# Tuning a nanobody against a Moorena acyltransferase

A proline, the first of two in a row, juts into the site that this nanobody is modelled to cover. It sits in a loop of an acyltransferase from an unclassified Moorena (the sequence may be just one domain), with polar loop residues nearby.

Target sequence: MRCTRCHIQTHPGSSITIGNGTRIHTRSEVKGDVAIGNSVCCAANVFISSGRHMYDYVPELTINEQDQKYLEDHGKNYSNPIVISDNCWLGINVVVTEGITIGSGCVIGANTVATKNIPPYSVAGGVPAKVLKKRLP

Starting nanobody: EVQLVESGGGLVQTGGSLRLSCTASGSISRFYYMGWYRQVPGTQYELVAGIFSNGDINYEDSVKGRFTISRDNAKNTLYLQMNSLKPEDTGMYYCAGDRKSTFTMSWGQGTQVTVSS

Co-folded model of the target and the binder:
């Protein structure tokens, strides 16, 4: 794994694994519970986070108060694990949100926001991401 | 290494049904994604249906409403129920799985589905 001027951060009770030959370029962030496979190319300014703020937990409270109450009730911050499988290319400024799996051999276009699972050997793009075409496995 | 073996293919008339099974030599819970692919001779593989480890399912538009993917983790088996079959569904059907730390998907050897008009 190579991470040049990027940020990798776990929280209590979470883990990050990053496979061999994976490169994570400048200004990219990987936060929370994330498994990144082998030979993944993350371009610059890619954001991968398994967490989010609680906005719907106790709607009467402020966002920060909801986060604190969630932590008190569960003993840890909210996290829904992310998997980025082997041999993916994530373009510049890609965002990967909580709880999704990106299958092996995917190409994720620049400025994409991935909010749902992406099957292996897909080319995906857009906000929210959609599969644009298939690759041969 | 996990081996995948398909069964349940055959010859069926238009409008008929078949159920494909894919039995794994090991735990299928280790796959991030399992799916059915099909190939008509002279064409590229086409994803038909797949299931993610969290239970989310995807179908190709041409089979949506007619095919149902399911799995049984206790039996290490993936299923494809194919109803209202059309001649266009003819092809070799492969079970495939995507798991941690393999650079390629695991593939079965395929089972032939032939739909006669």

That proline is the target's Pro119. Numbering runs sequentially along each chain, without an antibody scheme. All mutations are in the nanobody, and target residues are marked as such. The structures and the direction of every binding change come from computation, with no measurement to confirm them. Each variant is built on and compared with the parent, the best design up to that point.

## 1. Tyr33Phe + Thr102Glu

Tyr33 in CDR1 rests on the target's Pro119 and Pro120, while Thr102 in CDR3 hydrogen-bonds through its backbone to target Asp86. The pair is predicted to be harmless, with no clear gain, so the parent stays. Both contacts survive, probably because Phe keeps the ring and a backbone bond asks little of the side chain.

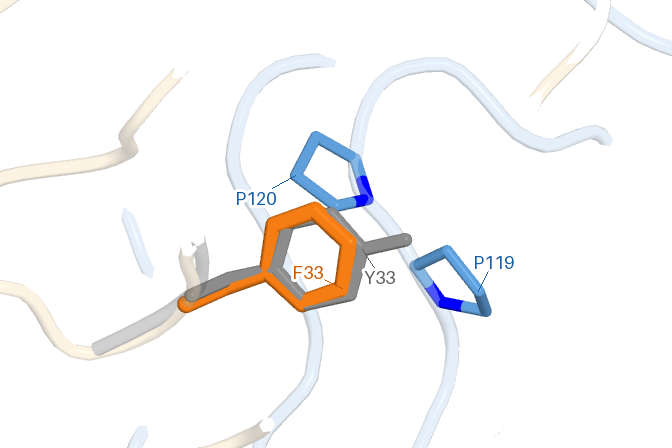
Tyr33Phe beside target Pro119 and Pro120, with the old side chain in gray, the new one in orange and target residues in blue. Each close-up shows one of several predicted models, with close polar atoms joined by dashes; the text follows the consensus of the predictions, so the two can differ.

## 2. Tyr32Asn + Lys100Pro

Tyr32 in CDR1 leans on target Val83, and Lys100 in CDR3 has no lasting contact. This variant is predicted to bind better and becomes the parent.

Asn32 hydrogen-bonds to target Ser85, and Pro100 grazes target Asp86. New backbone hydrogen bonds also link nanobody Ser101 to target Asp86 and nanobody Phe103 to target Tyr121. Proline may steady CDR3 in a useful shape, but its share cannot be separated from that of Asn32.

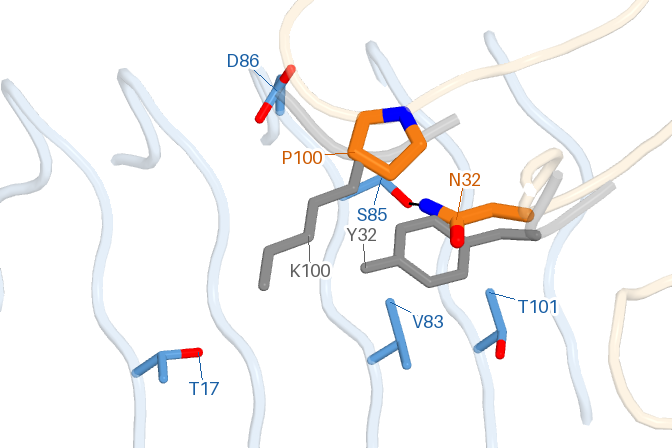
Tyr32Asn + Lys100Pro with target Val83, Ser85 and Asp86.

## 3. Phe103Leu

Phe103 in CDR3 lies against the target's Asn38 and Ser39, with its backbone bonded to target Tyr121. The mutation is predicted to be helpful and is carried forward.

Leu103 packs against target Asn38 and Asp86, and its backbone bond switches to Asp86. A smaller, nonaromatic side chain may let the loop settle more comfortably on this polar patch.

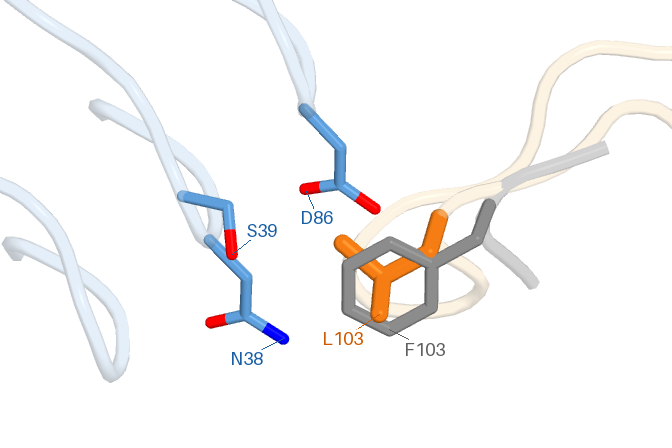
Phe103Leu with target Asn38, Ser39 and Asp86.

## 4. Phe52His + Ser101Ala

Phe52 in CDR2 covers the target's Thr101, Asn117, Ile118 and Pro119. Nanobody Ser101 makes a backbone bond to target Asp86. The variant is expected to be a much weaker binder and is dropped.

No reliable bound arrangement emerges. Alanine can still make a backbone bond, so suspicion falls on the smaller, more polar histidine, though neither mutation is tested alone.

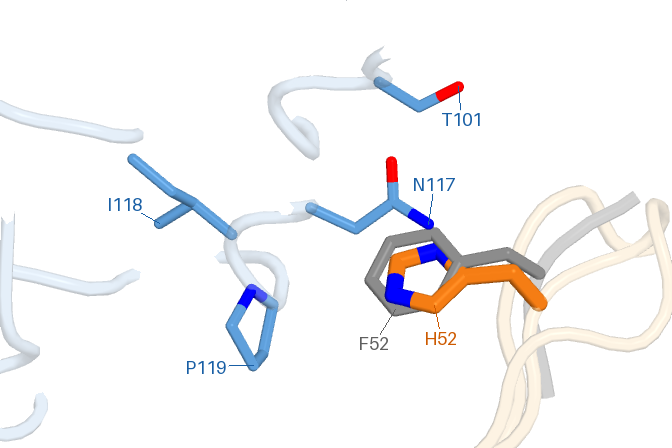
Phe52His with target Thr101, Asn117, Ile118 and Pro119.

## 5. Tyr33Arg + Phe52Ser

Tyr33 sits on the target's proline pair, and Phe52 meets the same Pro119 along with its neighbors. Replacing both is predicted to be very harmful, and the parent stands.

The model cannot place this nanobody with confidence. Aromatic faces stack well on proline rings, and a flexible cation and a small alcohol probably leave that surface poorly covered.

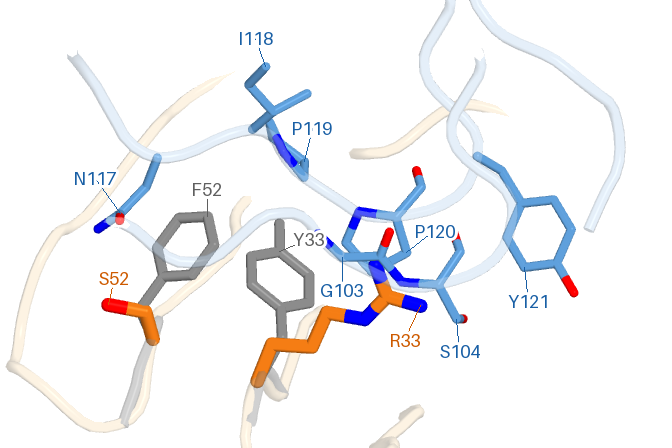
Tyr33Arg + Phe52Ser laid onto the parent's pose, with target Asn117, Ile118, Pro119 and Pro120.

## 6. Phe52Leu

Here only Phe52 changes, at its seat on target Thr101 and Asn117 through Pro119. The variant is predicted to bind far worse and is discarded.

Its position on the target is uncertain. Since leucine is also hydrophobic, the patch seems to need the size and flat shape of the phenyl ring as well.

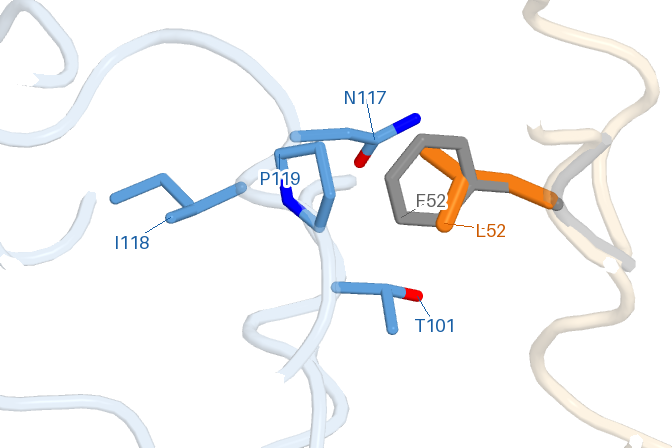
Phe52Leu laid onto the parent's pose, with target Thr101, Asn117, Ile118 and Pro119.

## 7. Phe52Gln + Asp98Arg

Phe52 covers the patch around target Ile118. Asp98 in CDR3 hydrogen-bonds to the backbone and side chain of target Ser104 and packs against it and target Pro120. A much weaker binder is expected, so the parent is kept.

There is no dependable complex to inspect. Glutamine removes the ring, and arginine puts a long donor where a short acceptor was. Either could be enough.

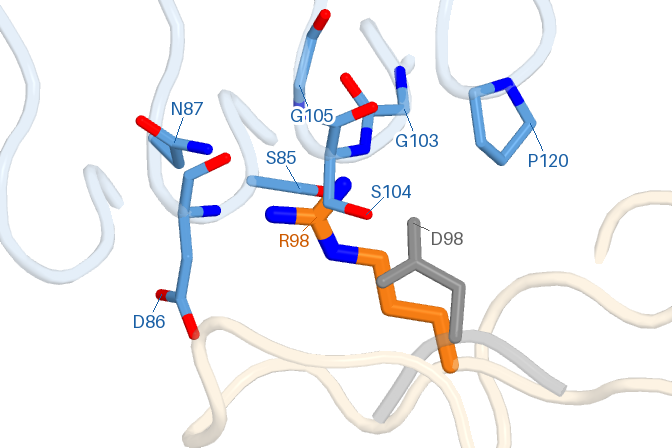
Asp98Arg laid onto the parent's pose, with target Gly103, Ser104 and Pro120.

## 8. Asp56Leu

Asp56 in CDR2 hydrogen-bonds to target Asn117. This single mutation is predicted to be very harmful and is not kept.

Leu56 still touches target Asn117, but its side chain cannot hydrogen-bond, and the nanobody shifts. Asn32 loses target Ser85, Phe52 loses target Ile118, and framework Gln44 leaves target Leu136. The aspartate's bond apparently helps hold the whole interface in register.

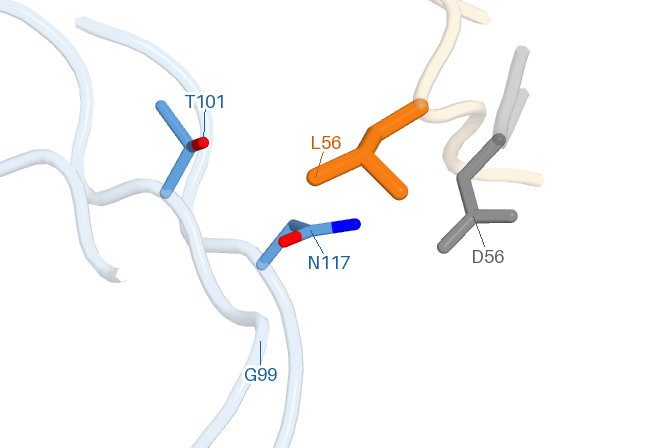
Asp56Leu with target Gly99, Thr101 and Asn117.

## 9. Thr102Arg + Met105Tyr

Thr102 bonds to target Asp86 through its backbone, and Met105 in CDR3 nestles against the target's Pro120 and Tyr121. The variant is predicted to bind worse, leaving the parent in place.

Arg102 keeps the backbone bond, and Tyr105 extends its reach to target Pro137. However, Asp98 comes away from target Pro120 and Leu103 loses its bond to target Asp86. The rigid ring may be nudging CDR3 out of place.

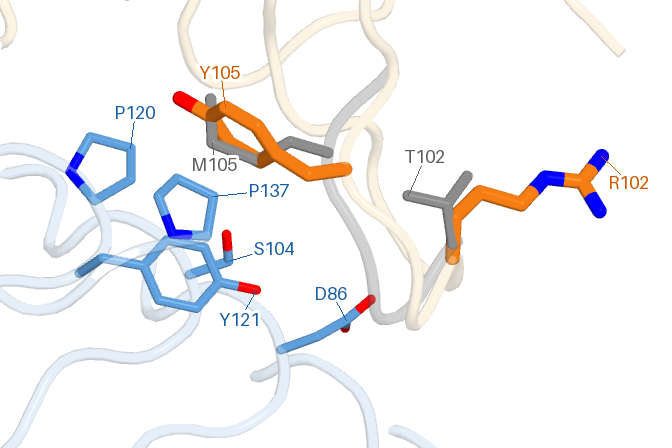
Thr102Arg + Met105Tyr with target Asp86, Pro120, Tyr121 and Pro137.

## 10. Thr102Tyr + Met105Tyr

The same positions change: Thr102 at target Asp86, and Met105 at target Pro120 and Tyr121. This combination is expected to be a weaker binder and is set aside.

Tyr102 retains the backbone bond, Tyr105 again reaches target Pro137, and Asp98 again loses target Pro120. A repeated pattern with different residues at 102 points toward Met105Tyr, without isolating it.

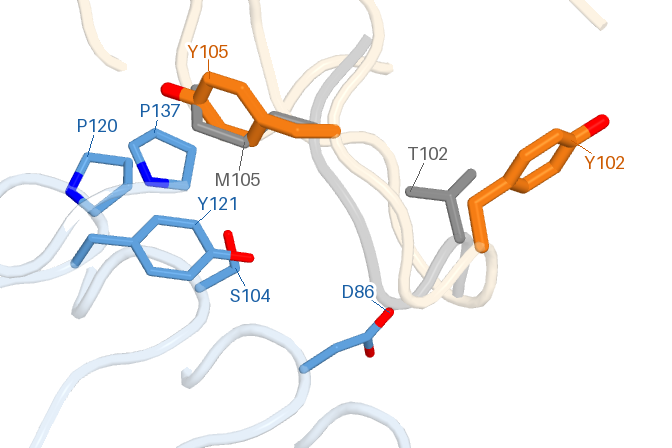
Thr102Tyr + Met105Tyr with target Asp86, Pro120, Tyr121 and Pro137.

## 11. Phe52Trp

Phe52, lying across target Thr101 and Asn117 through Pro119, is exchanged for a larger aromatic. Binding is predicted to be far worse, and the parent remains.

No convincing docked structure results. Aromaticity alone seems insufficient, perhaps because the indole needs more room than this parent offers.

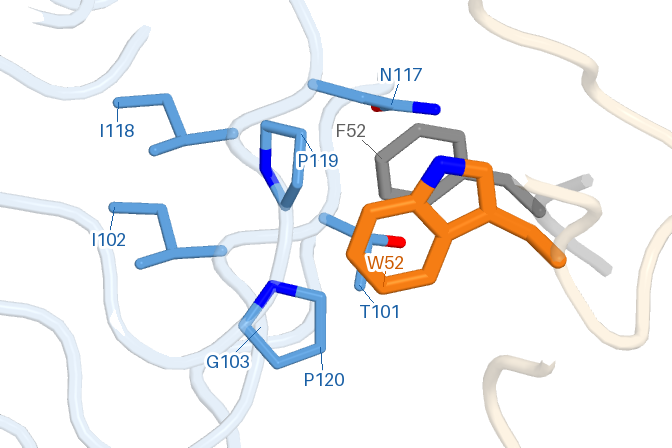
Phe52Trp with target Thr101, Gly103, Asn117, Ile118, Pro119 and Pro120.

## 12. Tyr33Phe + Ile57Thr

Tyr33 rests on the target's proline pair, while Ile57 in CDR2 has no regular partner on the target. Together the mutations are predicted to be helpful, and this variant is the new parent.

Phe33 covers the same prolines and Thr57 stays clear of the target, so the contacts do not explain the gain. Tyr33Phe brought no clear change in variant 1, which hints at an indirect role for Thr57, but there it had a different companion.

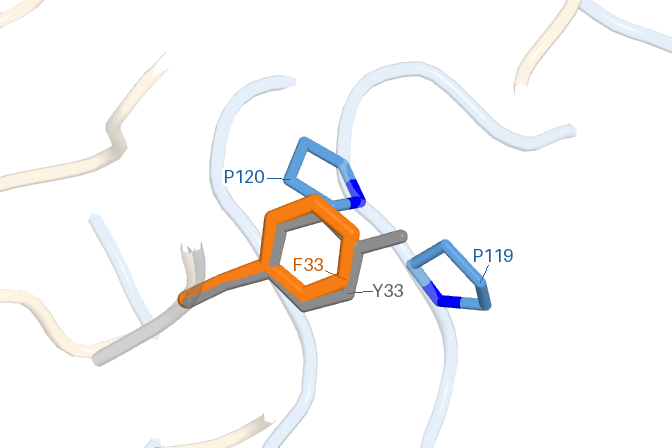
Tyr33Phe with target Pro119 and Pro120.

## 13. Ser101Gly + Thr104Ser

In CDR3, Ser101 makes its backbone bond to target Asp86 and Thr104 only brushes target Tyr121. The variant is predicted to bind about as well as the parent, which is retained.

Gly101 and Ser104 preserve those contacts, suggesting that neither original side chain matters much. Leu103 loses its packing on target Asn38 and its bond to target Asp86, at no evident cost.

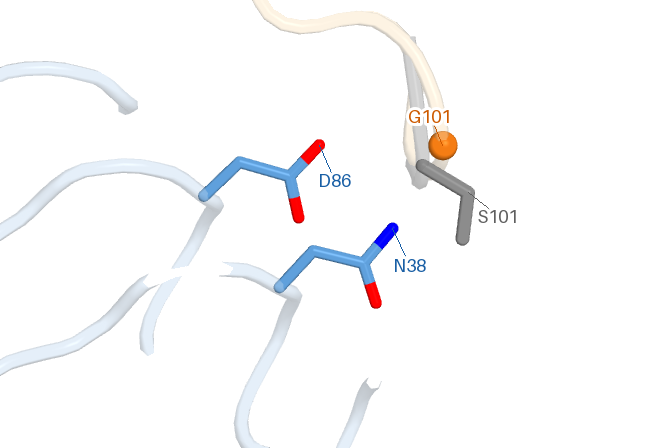
Ser101Gly with target Asn38 and Asp86.

## 14. Phe52Met + Arg99Lys

Phe52 occupies the patch beside target Pro119, and Arg99 in CDR3 just skims target Asp86. This pair is predicted to be very harmful and goes no further.

The model finds no trustworthy placement. Lysine keeps the charge at a marginal contact, so the likelier cause is trading a rigid ring for flexible methionine, in line with the leucine result.

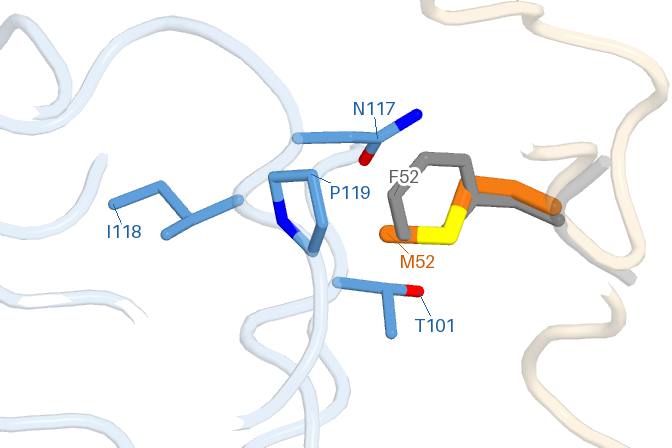
Phe52Met with target Thr101, Asn117, Ile118 and Pro119.

## 15. Phe33Leu + Asp98Val

Phe33 covers the target's Pro119 and Pro120, while Asp98 hydrogen-bonds to target Ser104 and also touches Pro120. The result is expected to be a far weaker binder, so the parent carries on.

The bound geometry is unresolved. Leucine lacks the flat face and valine lacks side-chain hydrogen bonding, and the two losses cannot be weighed separately.

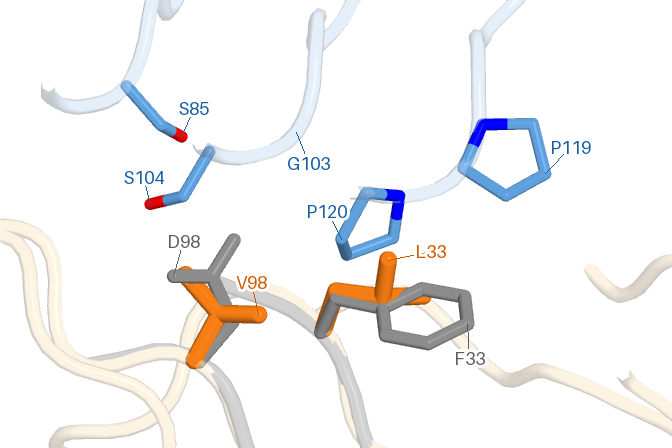
Phe33Leu + Asp98Val laid onto the parent's pose, with target Ser104, Pro119 and Pro120.

## 16. Arg30Ser + Ser101Gly

Arg30 in CDR1 has no persistent contact, and Ser101 reaches target Asp86 through its backbone. The changes are predicted to be harmless but offer no advantage, and are not adopted.

Ser30 stays off the target and Gly101 keeps the bond. As in variant 13, Leu103 loses its backbone bond to target Asp86, so that bond looks dispensable.

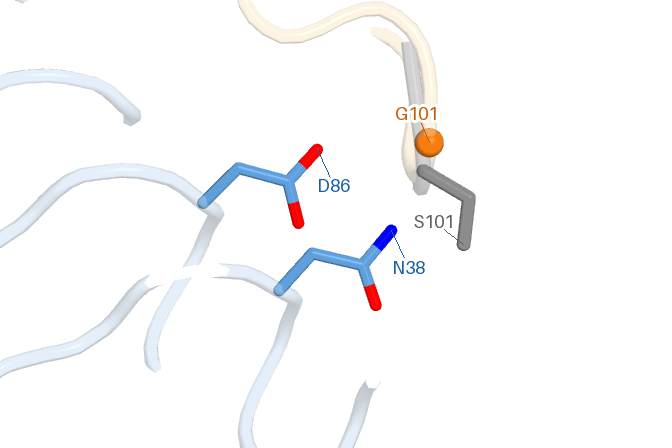
Ser101Gly with target Asn38 and Asp86.

## 17. Phe52Trp

This mutation returns on a parent that now carries Phe33 and Thr57, with Phe52 still on target Thr101 and Asn117 through Pro119. It is predicted to bind worse, though less drastically than before, and is not kept.

This time a complex forms, with Trp52 spreading onto target Gly103 and Pro120 as well. Nanobody Tyr37 meets target Lys134, and nanobody Asn58 engages target Asn117 and Pro119. Meanwhile Asn32 loses target Ser85, and Asp98 loses its packing on target Ser104 and its bond to that backbone. The bulkier ring seems to add contact at the expense of well-placed polar interactions.

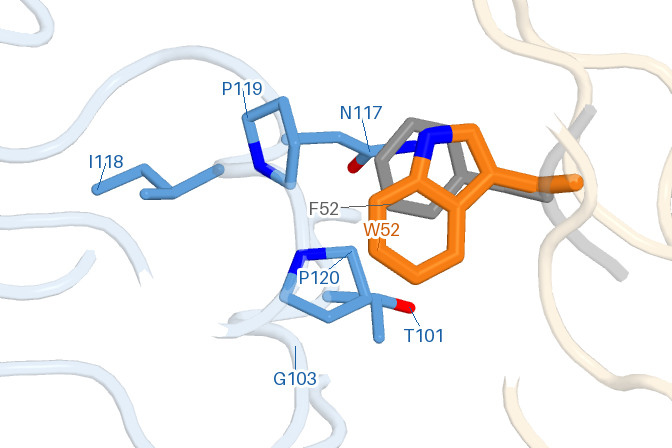
Phe52Trp with target Thr101, Gly103, Asn117, Ile118, Pro119 and Pro120.

## 18. Asn32Gly + Leu103Tyr

Asn32 hydrogen-bonds to target Ser85. Leu103 packs against target Asn38 and Asp86, with a backbone bond to the latter. The variant is expected to be a weaker binder, and the parent holds.

Gly32 loses touch with the target. Tyr103 lies on target Asp86 and Asn87, and its backbone bonds to target Tyr121, as that of Phe103 did. Nanobody Ser101 gains a bond to target Asn38, but Thr102 loses its bond to target Asp86 and Asp98 no longer packs on target Ser104. An aromatic at 103 may distort the loop, though the missing asparagine could also contribute.

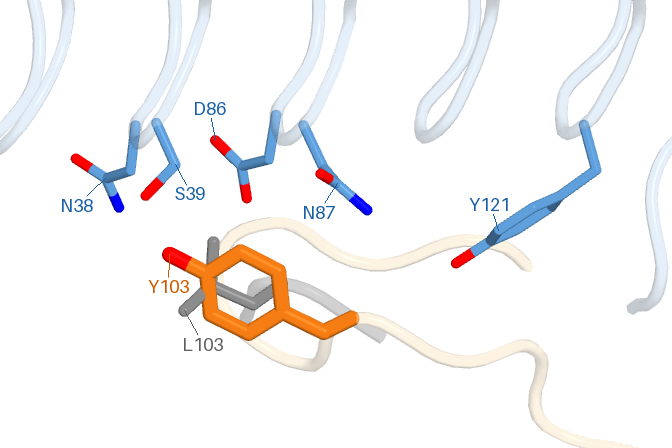
Leu103Tyr with target Asn38, Asp86, Asn87 and Tyr121.

## The best design and what the target favors

Variant 12 is the best overall, carrying Tyr32Asn + Tyr33Phe + Ile57Thr + Lys100Pro + Phe103Leu. It is predicted to bind far better than the starting nanobody, with a confidently modelled interface.

Final sequence: EVQLVESGGGLVQTGGSLRLSCTASGSISRFNFMGWYRQVPGTQYELVAGIFSNGDTNYEDSVKGRFTISRDNAKNTLYLQMNSLKPEDTGMYYCAGDRPSTLTMSWGQGTQVTVSS

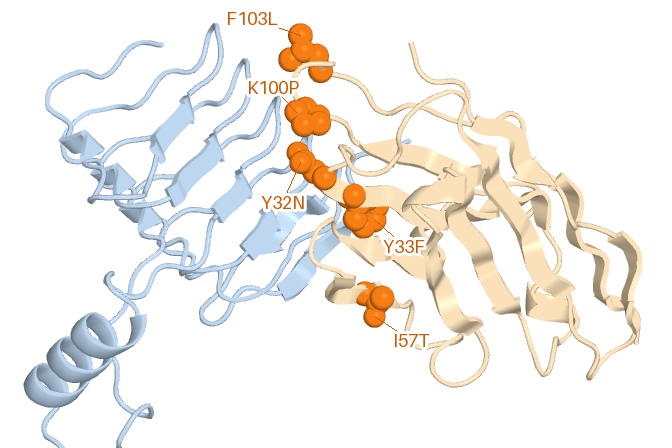
The final complex, with the target in pale blue, the nanobody in pale orange and side chains that differ from the start as orange spheres.

The predictions favor an aromatic cover over the target's proline pair. Nanobody position 52 wants phenylalanine, with even leucine and tryptophan faring poorly on their own. Position 33 accepts phenylalanine or tyrosine, and framework Leu47 completes the packing on target Pro119.

Around that core, they favor short polar side chains: Asp56 for target Asn117, Asp98 for target Ser104 and Asn32 for target Ser85. The case is clearest for Asp56, since the others change only alongside further mutations.

In CDR3, the favored loop has Pro100, a modestly sized Leu103 and a flexible Met105 against target Pro120 and Tyr121. Positions 101 and 102 hold target Asp86 through their backbones and tolerate some side-chain variety.

The predictions argue against replacing Phe52, making the aspartates hydrophobic or putting aromatics at 103 and 105. Extra bulk can touch more of this target and still be predicted to bind worse when existing contacts slip.